The starting design was a 90-residue helical minibinder, modelled against the bacterial ribonuclease VapC.

The target's sequence: MICLDTNVLIEILKNNRETLNKLQQLNVGFAISSISAMELLYGARDKKELIKLQAFLEKFKLIHLDQTSSERSLELIAGFAKSHALDIPDALIAATCLEHALPLFTYNLKDFRFIPGLVII

The starting binder's sequence: GKPTPSETWFKIRELAESDKSLSLFQKIFIILVGQQAVNNGPKMEGADAKEVFEFAKEKAKGLTPEEAVDAAVVRKVFAEYAEIFKAKNQ

Predicted structure:
């Protein structure tokens, strides 16, 4: 499976042709972290949009935050928050991918490329 | 000193990204196999990046896209290499 970052999910919602074509060409299962799910739902402008986003998220395998991903994210923040400005959402997304052996599809390579072990598409 | 698992992984990524003979999914698979070295930290300290890369590259042959991103397949191939590495360092 390939994990999709929040910015990729946003481009899917916009019907971005290049993003949709990329996903079709990959032709594998897609996952999302609970962090990306929460970022999308939090950004809903009203209840009607929230319901639509909840339905959209059902298309993907949701990977829950667990104890091992939480512990890994603490290590990532301690190691990279001051040197590379790694923020909390990105640390949690990266930790999820590392602990579940998932490659990450993202448009923000610079935000993740420095993280040891994180495979970016 | 011996390379850390993180240093080994970054070199594996570099080798995979620069190898023009690899398909996208072969690159992903090789780098994911290397990720397991980072996840297994101290046990893999001193692992040679080119050795891991060539091992994973050989194992990547014939994988479907779905197999190349299957955590069970990645872990199995890494476990095979880890046994070779362990025997070599005893």
């Amino acid at each position: 499976m390939i994990c999709l970052d929040t910015n990729v999910l946003i481009e899917i919602l916009k019907n971005n042709r290049e993003t949709l074509n990329k996903l079709q060409q990959l032709n594998v299962g897609f996952a999302i972290s609970s962090i990306s799910a929460m970022e999308l739902l939090y950004g809903a402008r009203d209840k009607k949009e929230l319901i639509k986003l909840q339905a959209f998220l059902e298309k993907f395998k949701l990977i829950h935050l667990d104890q091992t991903s939480s512990e890994r994210s603490l290590e990532l923040i301690a190691g990279f928050a001051k040197s590379h400005a790694l923020d909390i959402p990105d640390a949690l997304i990266a930790a999820t991918c590392l602990e579940h052996a998932l490659p990450l599809f993202t448009y923000n390579l610079k935000d993740f490329r420095f993280i040891p072990g994180l495979v970016i598409i | 000193g011996k390379p850390t698992p993180s240093e080994t992984w970054f070199k594996i990524r570099e080798l995979a990204e620069s190898d023009k003979s690899l398909s996208l999914f072969q690159k992903i698979f090789i780098i994911l196999v290397g990720q397991q070295a980072v996840n297994n930290g101290p046990k893999m300290e001193g692992a040679d990046a080119k050795e891991v890369f060539e091992f994973a590259k050989e194992k990547a042959k014939g994988l479907t896209p779905e197999e190349a991103v299957d955590a069970a397949v990645v872990r199995k191939v890494f476990a095979e290499y880890a046994e070779i590495f362990k025997a070599k360092n005893q």

The binder's first helix laid Ser6, Trp9 and Phe10 against the target's loop around Pro116. Its second helix spread Phe25, Ile28, Ile31 and Leu32 over a hydrophobic target surface that included Val28, Pro103, Val119 and Ile121, with binder Gln35 and Asn39 adding hydrogen bonds. From the fourth helix, Glu66 and Val69 met the target around Val28.

Every structure and outcome here came from computation, and none was checked at the bench. Each trial edited the best binder so far, which we'll call the template.

The first trial put tyrosine in place of Leu24 and phenylalanine in place of Val69. In silico, affinity declined sharply relative to the template. On the second helix, Leu24 had only grazed target Leu26, whereas the tyrosine lay against Ile121. The phenylalanine kept a backbone hydrogen bond to target Met1 and reached Ile2 and Leu26, but binder Phe25 and Glu66 lost their packing on target Val28. Added bulk may have disturbed the fit, though neither edit was tried alone.

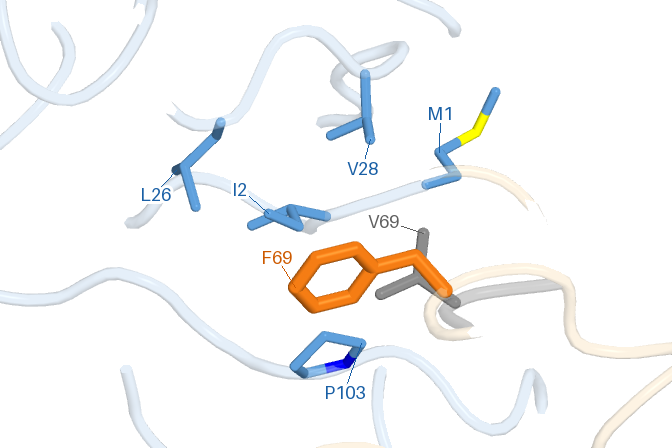
Phenylalanine (orange) in place of Val69 (gray), with target Met1, Ile2, Leu26, Val28 and Pro103 in blue. Only one of the repeated predictions is pictured each time, with dashes for its possible hydrogen bonds; the discussion ignores those that don't recur across predictions.

The second trial put phenylalanine in place of Trp9 and aspartate in place of Glu14, both on the first helix. For predicted binding, the pair was beneficial. The smaller ring stayed on target Pro116 and Gly117 but let go of Leu118, and binder Phe10 gained target Ile115. Position 14 made no lasting contact either way. Perhaps the helix settled better against the loop, although the credit could not be divided. Both edits entered the template.

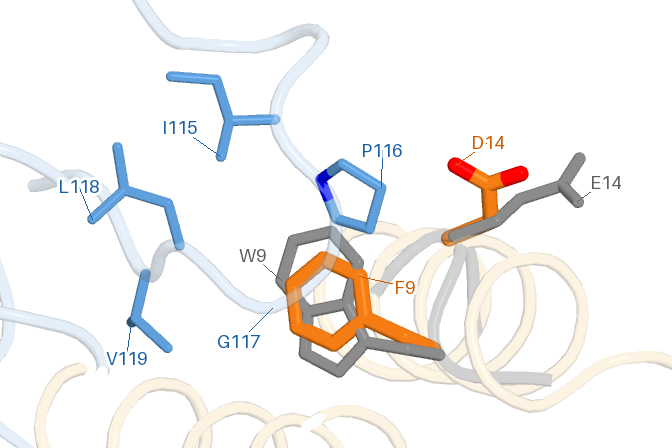
Phenylalanine in place of Trp9 and aspartate in place of Glu14, with the target loop from Ile115 to Val119.

Next came arginine in place of Gln35 and phenylalanine in place of Arg75. Relative to the template, these made a much poorer binder in the model. The new arginine kept glutamine's hydrogen bond to the backbone of target Gly117 but stopped touching Leu98. On the fifth helix, Arg75 had bonded to the backbone of target Glu99, which a phenylalanine side chain cannot do. Binder Asn39 also lost its bonds to target Arg72 and Leu98, suggesting a wider disturbance.

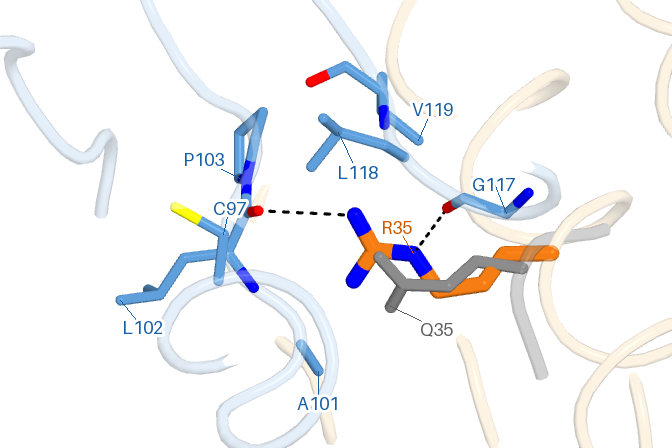
Arginine in place of Gln35, with target Cys97, Pro103, Gly117 and Val119.

The fourth trial put leucine in place of Gln35 and threonine in place of Glu66. Against the template, this variant lost heavily on predicted affinity. It could not be placed reliably on the target, so its contacts were unknown. Leucine lacks the amide that had bonded to target Gly117, a plausible cost, but the edit beside target Val28 may also have mattered.

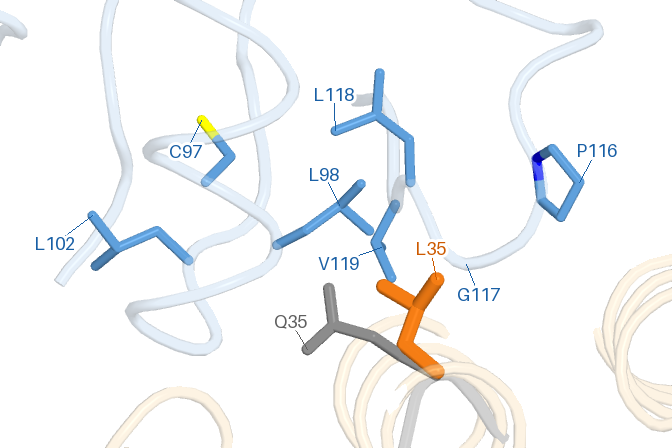
Leucine in place of Gln35, overlaid on the template's pose, with target Leu98, Pro116 and Gly117.

Then came valine in place of Leu32 and serine in place of Arg75. For this variant, computed affinity fell far below the template's. No trustworthy arrangement of the complex emerged. Leu32 had rested on target Pro103 and Val119, and Arg75 had reached target Glu99, so the shorter side chains may have fallen short of these partners.

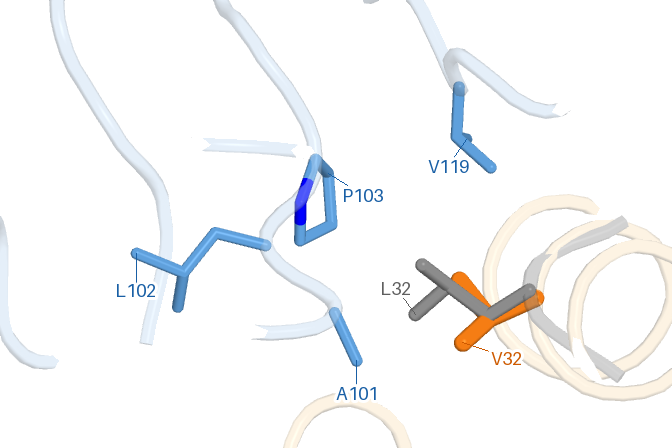
Valine in place of Leu32, with target Ala101, Leu102, Pro103 and Val119.

The sixth trial put tyrosine in place of both Ser6 and Ile31. The takeaway was that predicted binding deteriorated badly. The original residues had touched target Pro116 and Val119, respectively. A large ring might have been hard to accommodate at either site, but the variant's position was too uncertain to tell.

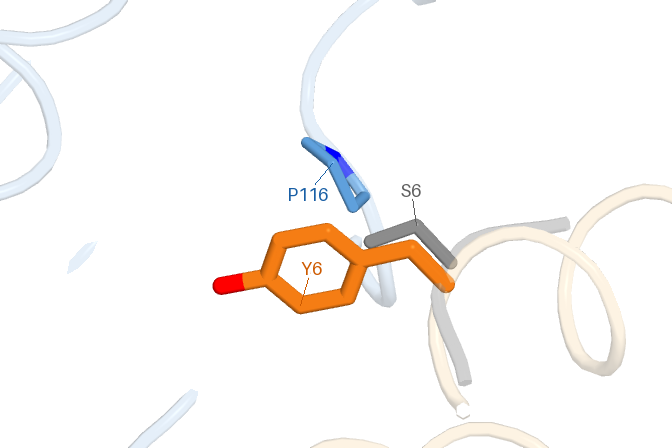
Tyrosine in place of Ser6, with target Pro116.

The seventh trial was a single edit, alanine in place of Val69. In silico, affinity declined steeply from the template's. Alanine preserved the backbone hydrogen bond to target Met1 but gave up valine's packing against Met1, Val28 and Pro103. A new contact between binder Phe25 and target Ile2 did not compensate. This hydrophobic patch apparently needed more than a methyl group to cover it.

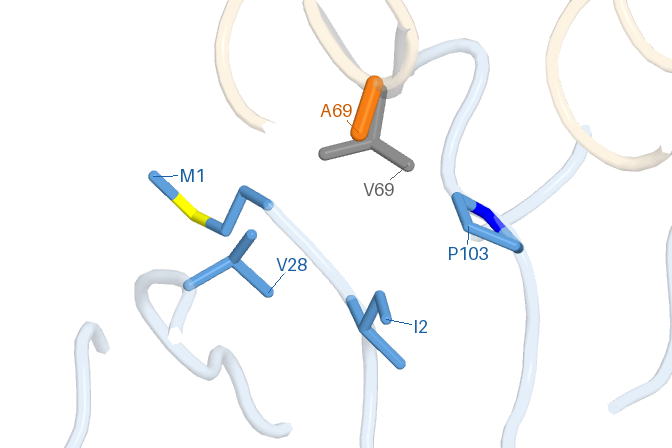
Alanine in place of Val69, with target Met1, Ile2, Val28 and Pro103.

Asparagine in place of Arg75 followed. For modelled binding, this edit was very harmful. The hydrogen bond to the backbone of target Glu99 disappeared, and asparagine found no stable partner. Its amide can donate hydrogen bonds too, so what it lacked was probably arginine's reach, or possibly its charge.

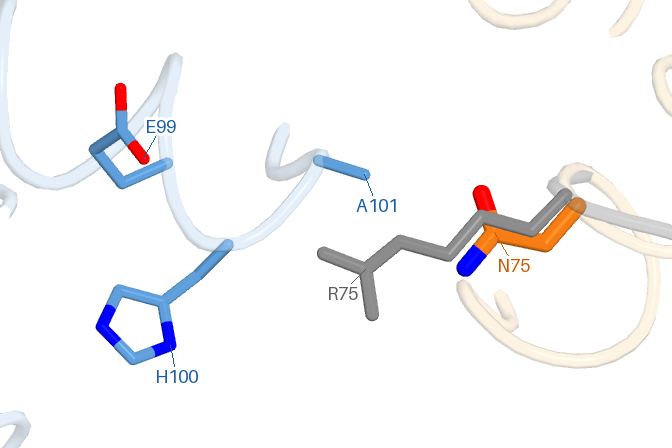
Asparagine in place of Arg75, with target Glu99, His100 and Ala101.

The ninth trial put phenylalanine in place of Glu66. Relative to the template, that was predicted to make a poorer binder. Both side chains leaned on target Val28, so the contacts did not explain the drop. Offering a hydrophobic ring to a hydrophobic neighbour was no guarantee of a gain.

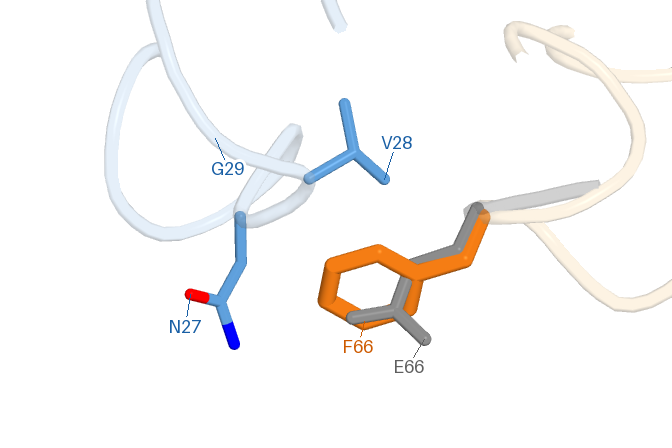
Phenylalanine in place of Glu66, with target Asn27, Val28 and Gly29.

Back on the first helix, the tenth trial put tyrosine in place of Phe9. Against the template, it lost on computed affinity by a wide margin. The ring still covered target Pro116 and Gly117, and even added a hydrogen bond to the backbone of Leu118, but binder Phe10 came away from target Ile115. The bond may not have repaid the lost packing and the cost of stripping water from the hydroxyl.

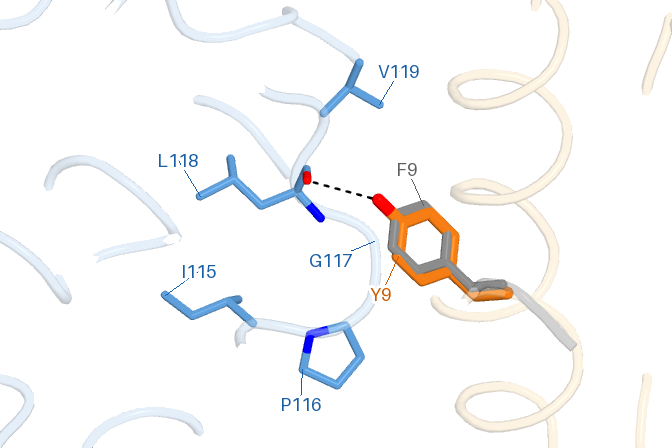
Tyrosine in place of Phe9, with target Ile115, Pro116, Gly117 and Leu118.

The eleventh trial put glutamate in place of Ile31, on the second helix. For this variant, predicted affinity rose above the template's. Glutamate lay against target Val119 as isoleucine had, and binder Phe9 now reached that valine too. Glutamate's methylene groups can pack while its charged tip stays in water, which may have suited this spot, though no salt bridge appeared to explain the gain. This edit joined the template.

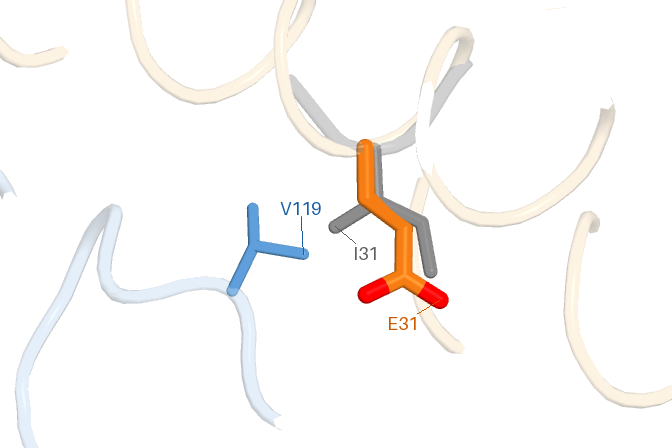
Glutamate in place of Ile31, with target Val119.

Next were valine in place of Arg13 and lysine in place of Glu66. The takeaway here was that modelled binding deteriorated. Arg13, on the first helix, had bonded to the backbone of target Arg113 despite their like charges. Valine removed both the repulsion and the bond, and binder Phe10 lost target Ile115. Lysine only brushed target Asn27 and Val28. Either edit could have been responsible.

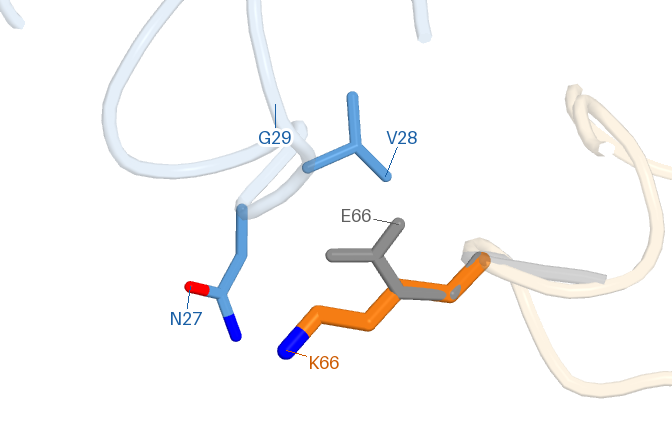
Lysine in place of Glu66, with target Asn27, Val28 and Gly29.

The thirteenth trial put lysine in place of Arg13 and arginine in place of Gln35. Relative to the template, the expected result was a far poorer binder. The model settled on no dependable placement. The original residues had bonded to the target backbone at Arg113 and Gly117, so changing both may have loosened the hold on that loop.

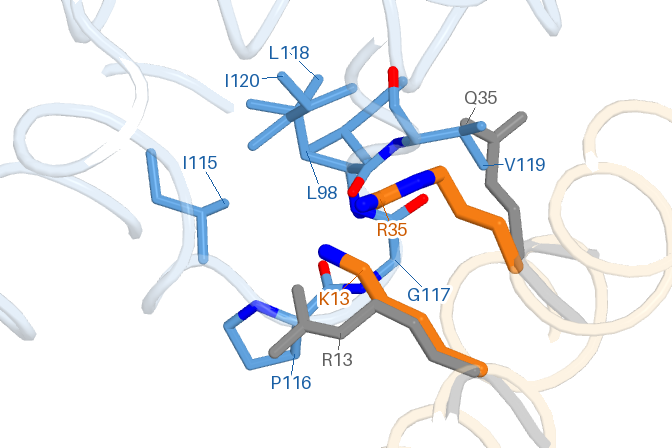
Arginine in place of Gln35 and lysine in place of Arg13, overlaid on the template's pose, with target Leu98 and Ile115 through Ile120.

Then came arginine in place of Glu66. Against the template, the variant roughly tied on predicted affinity, and it was not kept. Arginine rested on target Val28 just as glutamate had. Since reversing the charge mattered little while phenylalanine had hurt, this site may have suited a flexible polar side chain of either sign.

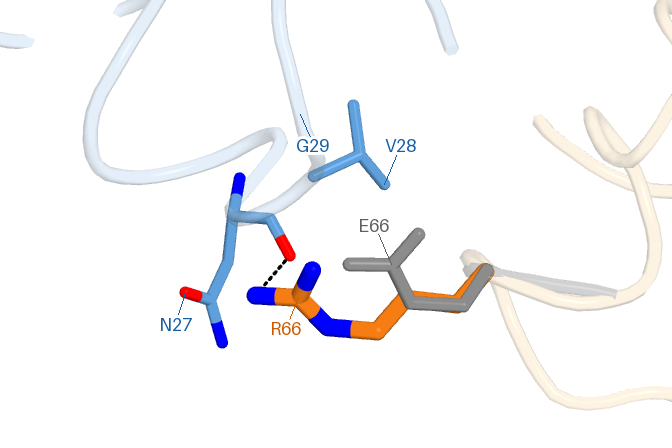
Arginine in place of Glu66, with target Asn27, Val28 and Gly29.

The fifteenth trial put valine in place of Ser6 and lysine in place of Glu31. For this variant, computed affinity fell relative to the template. The two positions kept their target partners, Pro116 and Val119, but binder Phe10 lost target Phe114 and Ile115. The cost may therefore have been indirect, and it could not be pinned on the charge reversal.

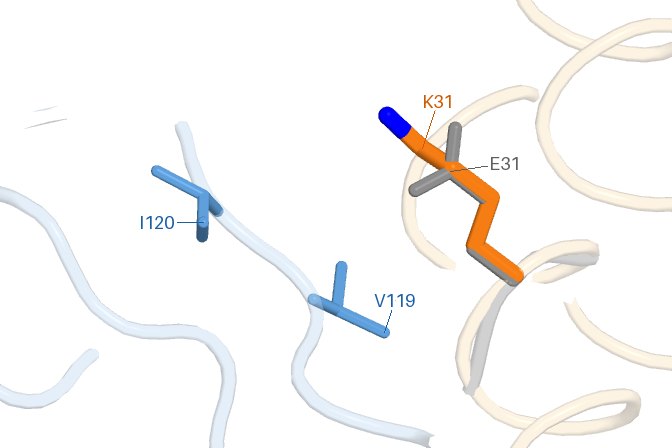
Lysine in place of Glu31, with target Val119 and Ile120.

The sixteenth trial put leucine in place of both Ile28 and Glu31. In silico, affinity was on par with the template, which stayed unchanged. Leu28 held target Ile121 but lost Pro103, while binder Val69 traded target Val28 for Pro103. Leu31 still touched target Val119. A negative charge at position 31 thus seemed dispensable, unless the two edits offset each other.

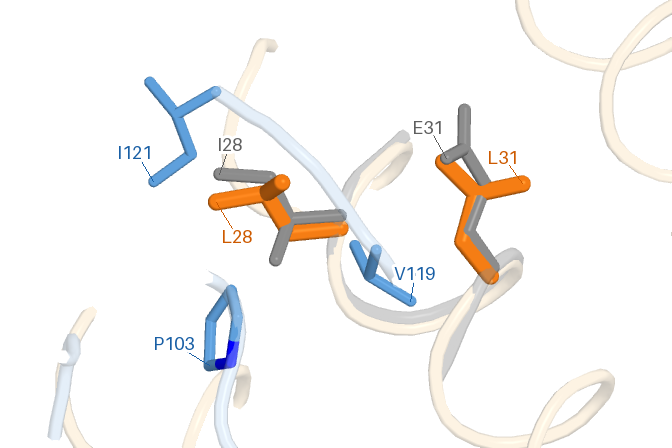
Leucine in place of Ile28 and Glu31, with target Pro103, Val119 and Ile121.

The seventeenth trial put leucine in place of Phe10. For predicted binding, this was severely harmful. The ring had stretched from the first helix across target Phe114, Ile115 and Pro116, whereas leucine kept no consistent contact. Hydrophobic character alone was apparently insufficient without the ring's reach and flat face.

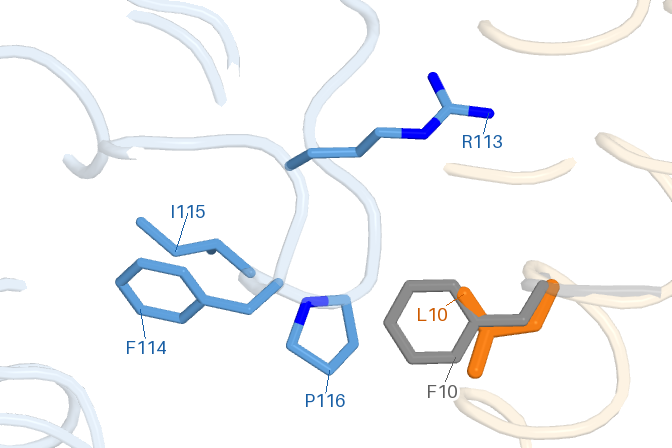
Leucine in place of Phe10, with target Arg113, Phe114, Ile115 and Pro116.

The best design overall carried phenylalanine in place of Trp9, aspartate in place of Glu14 and glutamate in place of Ile31. It was predicted to bind far better than the starting design, with a confidently modelled interface.

Its sequence: GKPTPSETFFKIRDLAESDKSLSLFQKIFIELVGQQAVNNGPKMEGADAKEVFEFAKEKAKGLTPEEAVDAAVVRKVFAEYAEIFKAKNQ

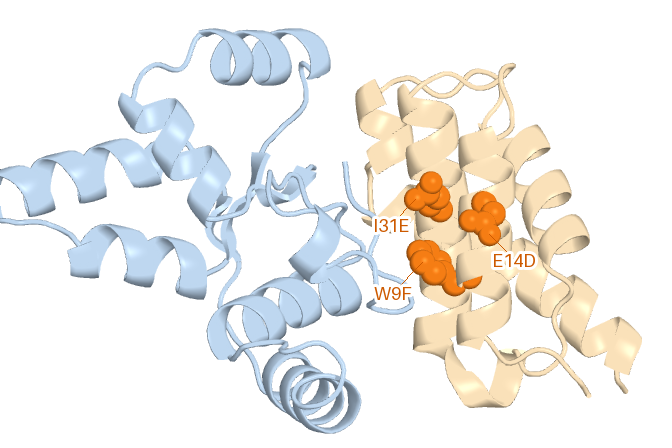
The whole final complex, with the target pale blue, the binder pale orange and the side chains that differ from the start as orange spheres.

So what did this target want from a binder? Against its Pro116 loop, the predictions favored phenylalanine at binder positions 9 and 10. On its hydrophobic surface, they favored medium-sized aliphatic side chains, most clearly binder Val69, with weaker evidence for Leu32. Beside target Val119, they preferred glutamate to isoleucine at binder position 31, with leucine a possible alternative, while position 66 accepted glutamate or arginine.

They also favored keeping the binder side chains that hydrogen-bonded to the target's backbone: Arg75 most clearly, and probably Gln35 and Arg13, which were only changed alongside other residues. The things to avoid in the binder, by these predictions, were smaller side chains at positions 10, 69 and 75, phenylalanine at 66, and tyrosine at 9, even with the extra hydrogen bond it offered.